Side-chain swaps in an antibody Fv against a Spirosoma lipoprotein

The target is a lipoprotein from Spirosoma, or possibly one domain of it: MKWLFFFLLLGSCRQEQAIPNQCGVNNPLTELPWLQKLASNKDLGVSIVQGTYQNQTVYAVYSCGRCFAGPYVSVYRCDGSSICSGLVVDKSSAGCTEIARNLSDKQTLLNE

The starting Fv has a heavy chain (HC) and a light chain (LC), each numbered sequentially: VH: EVQLQQSGPELVKPGASVKVSCKASGYTSDNSEIYWVKQNHGESLEWIAYIVIIKDETFYNQKFQGKATVTLDKSSSTAFMHLNSLTSEDSAVYYCARFDWNSAFWGQGTLVTVSA VL: QAVVTQESALTTSPGETVTLTCRSSTGAITEDDRVNWVQEKPDHLFSGLIGVTSNRFPGVPARFSGSLTGDKAVLTITGAQTEDEAIYFCALMIKYTPVFGGGTKLTVL

Structure prediction before any mutation:
Amino acid sequence: MKWLFFFLLLGSCRQEQAIPNQCGVNNPLTELPWLQKLASNKDLGVSIVQGTYQNQTVYAVYSCGRCFAGPYVSVYRCDGSSICSGLVVDKSSAGCTEIARNLSDKQTLLNE
Amino acid sequence: EVQLQQSGPELVKPGASVKVSCKASGYTSDNSEIYWVKQNHGESLEWIAYIVIIKDETFYNQKFQGKATVTLDKSSSTAFMHLNSLTSEDSAVYYCARFDWNSAFWGQGTLVTVSA
Amino acid sequence: QAVVTQESALTTSPGETVTLTCRSSTGAITEDDRVNWVQEKPDHLFSGLIGVTSNRFPGVPARFSGSLTGDKAVLTITGAQTEDEAIYFCALMIKYTPVFGGGTKLTVL
Repeated sequence: MKWLFFFLLLGSCRQEQAIPNQCGVNNPLTELPWLQKLASNKDLGVSIVQGTYQNQTVYAVYSCGRCFAGPYVSVYRCDGSSICSGLVVDKSSAGCTEIARNLSDKQTLLNE
Repeated sequence: EVQLQQSGPELVKPGASVKVSCKASGYTSDNSEIYWVKQNHGESLEWIAYIVIIKDETFYNQKFQGKATVTLDKSSSTAFMHLNSLTSEDSAVYYCARFDWNSAFWGQGTLVTVSA
Repeated sequence: QAVVTQESALTTSPGETVTLTCRSSTGAITEDDRVNWVQEKPDHLFSGLIGVTSNRFPGVPARFSGSLTGDKAVLTITGAQTEDEAIYFCALMIKYTPVFGGGTKLTVL
């Protein structure tokens, strides 16, 4: 008799799933409108890497690989605001190239 | 397709200033660069300045520091080059060029003639 | 100051393969110099041909190709045509500085 009550009580509990570490979305390329705009524009030729910076999910976007001064790198927060931008050739220790290179948990989302 | 339209020719006196415009038509993005180039009498090319739009940074040829100032009005997609204290050595054709992803576009040129 | 050197003039005939060269006073040209090739046709008509050594821009005929050979950059026109008669400039990005070559006048006879 006591073990039947135990099974009934366990059957009513639900655990809430942890929110994904991708800005509260499952697919950032389709669910973050600002990132979707970058990813869907074939004429931009971008590469997008998701990673972690200062315990926040961020996106390193590489572009202009064929530009005369480029390529460029920018790092964006989940809301699309910029942390940094610059020329990839700028190797300064506080520059955007160094920040993007040192992201943790990197995942390439788009490589065009 | 991006097309670059430059302002018309300028005939000015020594000591005057000119402002050359370069308007982009078509889609543009912040992932691009704008160059200003001087073509001299001997047809050689000399860079004046360039703007890296996404970095919001401008680079000048040291020879043209104090001579040229370049700006971009993003709302109208128009770049500007201001040349001051003109002399006969500034008489040339001036070009803008725009590099975006996998493309390079050049304006038609602006003739500047400095004549006493 | 870096100096970029090109042949001043070359003559070829329709159907021939011609090579234009680009050299830097700072040493061997590499991929990091981001070599661009630009064509100037009559009435100051400038068109980008090739960016970053070998990448042909959209709409540029396939007969144009770019490469690095030894210490120099090379523009090759395979099967030159009469409309290829133009001045060809190379440009390098050296330490944030664009450096243009003197240009090669190509005559196609």

All structures and effects on binding described here are computed rather than measured.

The first variant swaps S to L at HC position 32 and N to D at LC position 55. HC S32 grazes target Y72, while LC N55 rests against target R66. Predicted recognition of the target is essentially intact. The leucine remains at the margin of Y72, and the aspartate forms a salt bridge with R66, perhaps repaying only the cost of shedding water from the charges. The starting design remains the template, the best design so far.

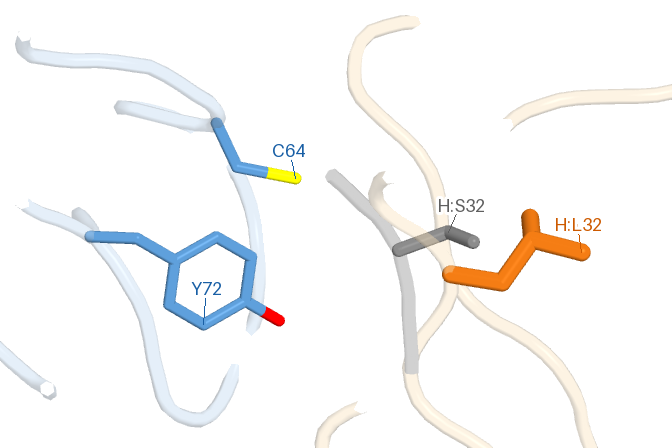
S to L at HC position 32 near target C64 and Y72, with the old side chain gray, the new one orange and target residues blue. Throughout, dashed lines are the polar contacts of just the one model drawn; the discussion ignores those that don't recur across predictions.

The next swap is Y to N at HC position 35, where the tyrosine packs against target F68 and hydrogen bonds to the backbone of A69. Introduced into the template, it produces a large predicted loss in binding. No reliable pose emerges, and the swap is dropped. Asparagine probably lacks the reach and the broad face needed to cover F68.

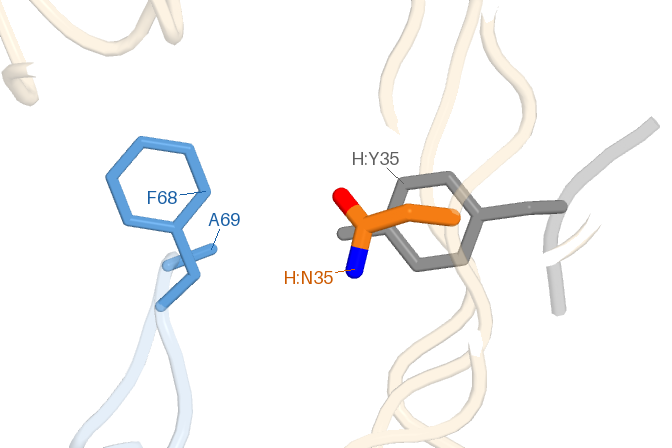
Y to N at HC position 35, with target F68 and A69.

Another variant pairs F to L at HC position 99 with N to E at LC position 36. Both original residues lie against target F68. It would seem that the pair leaves predicted affinity far lower. The complex cannot be modelled with confidence, and neither swap is kept. Removing an aromatic partner of F68 or setting a charge beside it could each be responsible.

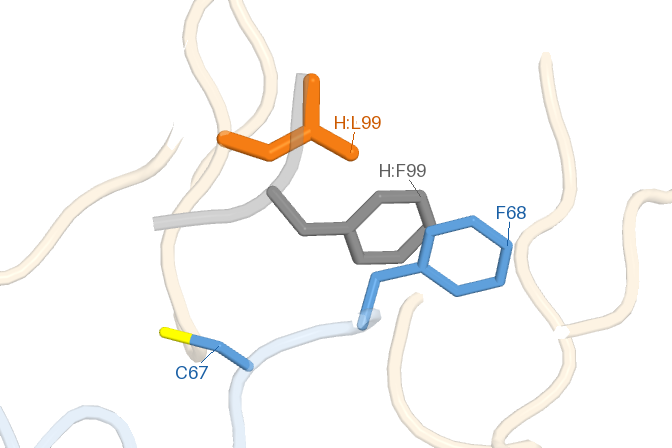
F to L at HC position 99, with target C67 and F68.

I to D at HC position 54 is tried with R to S at LC position 34. The isoleucine touches target Y72. The arginine hydrogen bonds to the backbone of target G65, C67, F68 and G70, and lies along F68, G70 and P71. Grafting both onto the template greatly loosens its modelled grip. With no dependable pose, the cause is uncertain: serine is probably too short to reach the loop, and aspartate is a poor substitute for a nonpolar contact. Both are discarded.

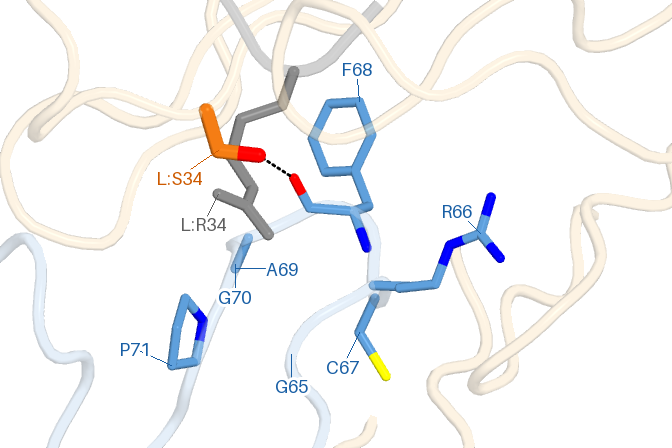
R to S at LC position 34, with the target loop from G65 to P71.

The following variant swaps V to I at HC position 52, which packs against target Y72, and R to K at LC position 34, the arginine that binds the loop backbone. Predicted recognition is better, and this becomes the template. The isoleucine now reaches target L87 as well as Y72, while the lysine keeps the contact with F68 and the bond to G70. The arginine's other bonds disappear, as do those from HC E33 to the F68 and G70 backbone and from HC Y35 to A69. Added nonpolar packing may outweigh these losses, though neither swap is tested alone.

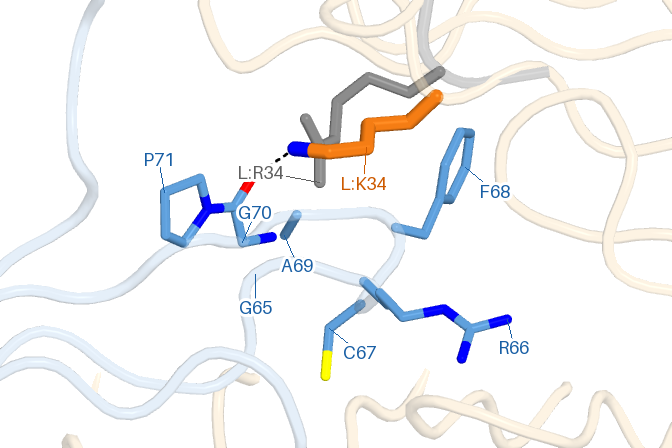
R to K at LC position 34, with target residues G65 to P71.

W to Y at HC position 101, in CDR-H3, replaces a ring that lies against target L44 and R66. The swap produces no appreciable change in computed binding and is not adopted. The tyrosine packs against target D43 and hydrogen bonds to it, apparently trading one set of contacts for another of similar worth.

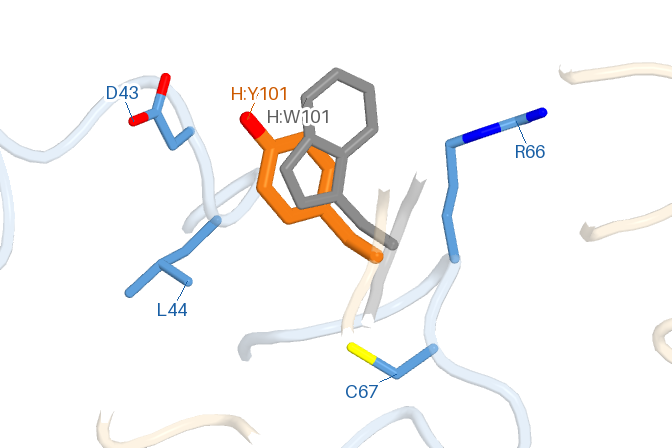
W to Y at HC position 101, with target D43, L44, R66 and C67.

Next comes E to L at HC position 57, where the glutamate only brushes target S85, G86 and L87. It would seem that this leaves predicted affinity higher, and the leucine joins the template. It settles against S85 and G86, where a glycine leaves the strand open to close approach and there is no positive side chain to suit a carboxylate. Neighbors adjust too: HC Y50 gains contact with L87 as LC Y96 loses it, and HC K55 bonds to target Y76 in place of the V73 backbone.

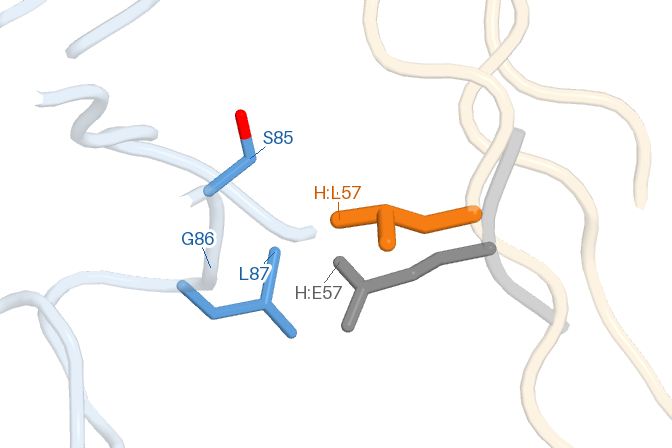
E to L at HC position 57, with target S85, G86 and L87.

P to V at LC position 98 alters a CDR-L3 residue that touches target F68. Grafted onto the template, it loosens the predicted grip and is set aside. Valine still packs against F68, and LC N36 comes into contact with that ring, so the contacts do not explain the loss.

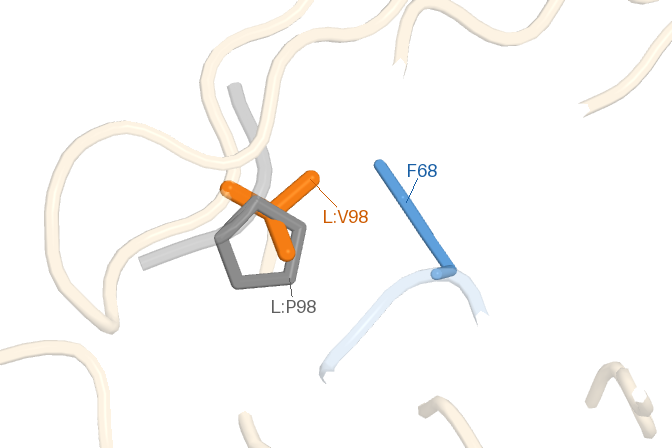
P to V at LC position 98, with target F68.

In the same loop, A to L at LC position 91 is combined with Y to G at LC position 96. The alanine scarcely meets target F68, and the tyrosine rests on target D90. In this variant, predicted recognition is far poorer, and the template stands. The leucine reaches F68 and LC K34 gains a bond to the C67 backbone, but the glycine only skims target L87 and V89. Losing the ring and loosening the loop could be costly, although the leucine may equally be at fault.

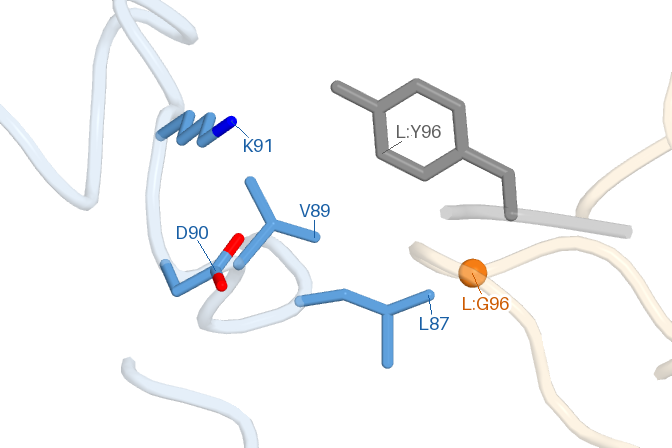
Y to G at LC position 96, with target L87, V89, D90 and K91.

W to P at HC position 101 removes the tryptophan, which in the current template touches target D43 and R66. This produces little net change in predicted binding, and the template is unchanged. The proline lies against target C67 instead. Since both tyrosine and proline are tolerated, the large indole appears dispensable.

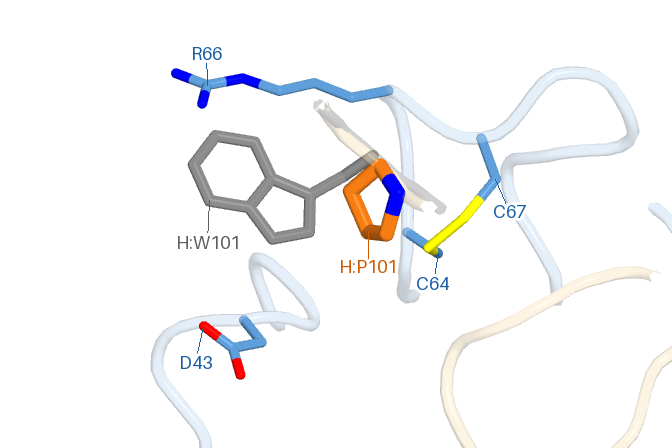
W to P at HC position 101, with target D43, C64, R66 and C67.

A to L at LC position 91 is then tried alone, replacing the alanine at the edge of target F68. It would seem to leave computed affinity far lower, and is not retained. Leucine again packs against F68 and LC K34 again bonds to C67, but HC Y50 loses target L87 and HC K55 loses its bond to target Y76. In this setting, the added bulk may shift the target at the expense of more distant contacts.

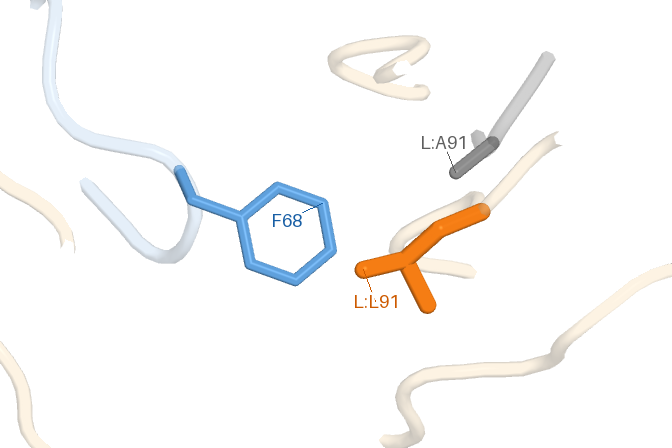
A to L at LC position 91, with target F68.

A triple variant swaps I to E at HC position 52, F to L at HC position 99 and K to Y at LC position 34. The isoleucine contacts target Y72 and L87, the phenylalanine contacts F68, and the lysine touches F68 and bonds to the G70 backbone. Grafting all three onto the template severely weakens its predicted grip. No credible pose is found, and none is kept. A charge on a nonpolar patch, a lost aromatic ring and a lost ammonium group are all plausible causes.

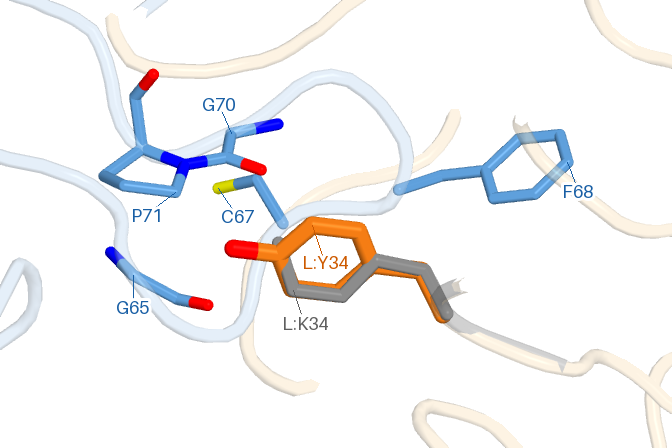
K to Y at LC position 34, laid onto the template's pose, with target G65, C67, F68, G70 and P71.

Another combination brings together N to V at HC position 31, W to P at HC position 101 and A to L at LC position 91. The asparagine touches target L44, the tryptophan D43 and R66, and the alanine just reaches F68. Predicted recognition is better, and all three enter the template. The valine covers D43 and L44, the leucine packs against F68, and the proline makes only glancing contacts. HC I54 now meets L44, HC N102 bonds to R66, and LC K34 bonds to the C67 backbone. Alone, the proline was neutral and the leucine strongly unfavorable, so context evidently matters. A smaller CDR-H3 residue may let the target accommodate the leucine, but the valine's share is unknown.

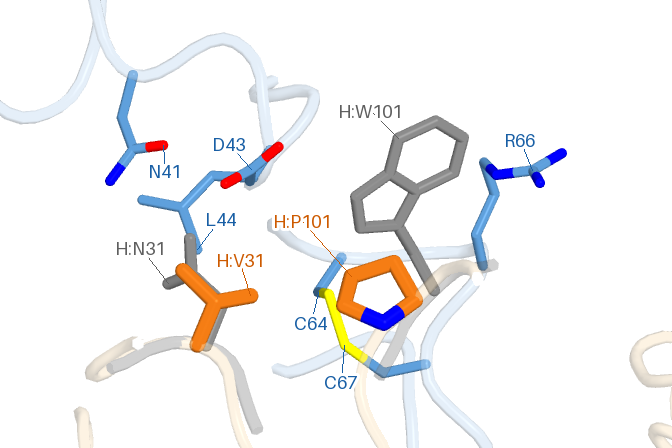
N to V at HC position 31 and W to P at HC position 101, with target N41, D43, L44, C64, R66 and C67.

L to P at LC position 92 is paired with P to V at LC position 98, both of which now lie at the fringe of target F68. Introduced into the template, they produce no clear change in predicted binding and are not carried forward. The valine packs against F68 while the new proline stays peripheral. HC P101 gains contact with R66 and C67, and LC K34 loses its C67 bond, changes that may roughly cancel. The penalty seen earlier with this valine thus seems to depend on its surroundings.

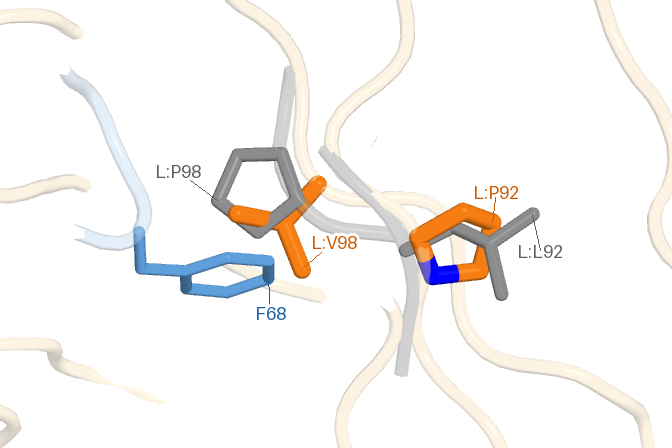
P to V at LC position 98 and L to P at LC position 92, with target F68.

A further variant swaps I to L at HC position 52, L to E at LC position 91 and L to K at LC position 92. The isoleucine rests on target Y72, LC L91 packs against F68, and LC L92 grazes it. Together they would seem to leave predicted affinity far lower. The pose is unreliable, and the template is retained. New charges near F68 are a likely cause, though the altered branching at HC position 52 cannot be excluded.

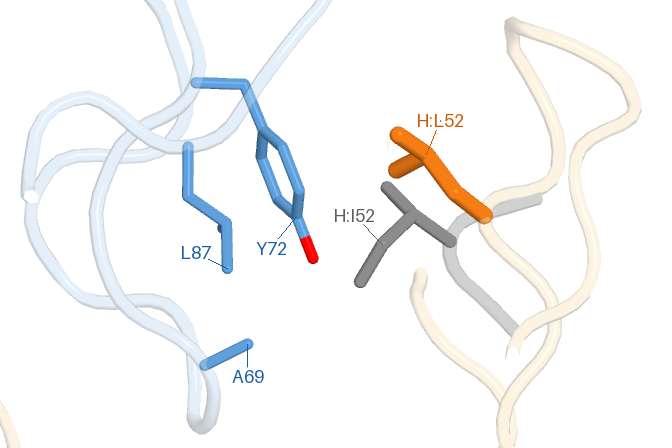
I to L at HC position 52, with target A69, Y72 and L87.

The best design overall carries HC V31, I52, L57 and P101 with LC K34 and L91. It is predicted to bind far better than the starting Fv, with a confidently modelled interface: VH: EVQLQQSGPELVKPGASVKVSCKASGYTSDVSEIYWVKQNHGESLEWIAYIIIIKDLTFYNQKFQGKATVTLDKSSSTAFMHLNSLTSEDSAVYYCARFDPNSAFWGQGTLVTVSA VL: QAVVTQESALTTSPGETVTLTCRSSTGAITEDDKVNWVQEKPDHLFSGLIGVTSNRFPGVPARFSGSLTGDKAVLTITGAQTEDEAIYFCLLMIKYTPVFGGGTKLTVL

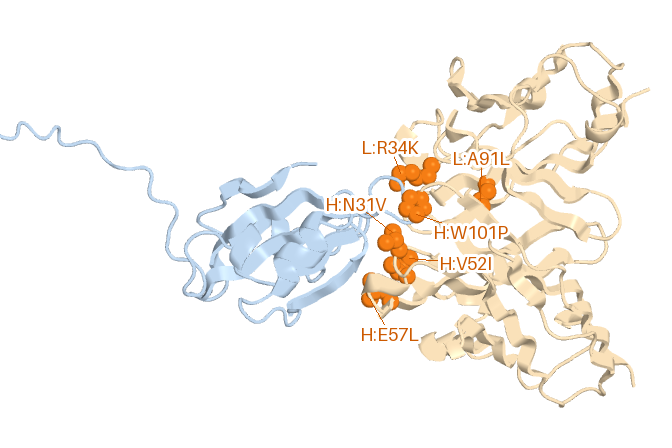
The final complex, with the target pale blue, the binder pale orange and side chains that differ from the start as orange spheres.

The predictions favor a largely nonpolar enclosure for target F68, built from aromatic HC Y35 and F99 and aliphatic LC L91 and M93. They also favor a long, positive side chain at LC position 34 to bond with the surrounding loop backbone. Around target Y72, the preferred design places isoleucines at HC positions 52 and 54 and a hydrogen bond from HC E33, while HC K55 bonds to S74 and Y76. Nonpolar residues suit the edges, with HC V31 on D43 and L44, HC L57 on S85 and G86, and HC F59 and LC Y96 on L87. HC position 101 is permissive, and a salt bridge to R66 brings no evident gain.

The predictions argue against shrinking HC Y35 and, less certainly because the swaps came in groups, against replacing HC F99, removing the charge at LC position 34 or adding acidic residues against F68 or Y72. Extra bulk at LC position 91 is favored only alongside the swaps at HC positions 31 and 101, so a closer contact with F68 is not enough by itself.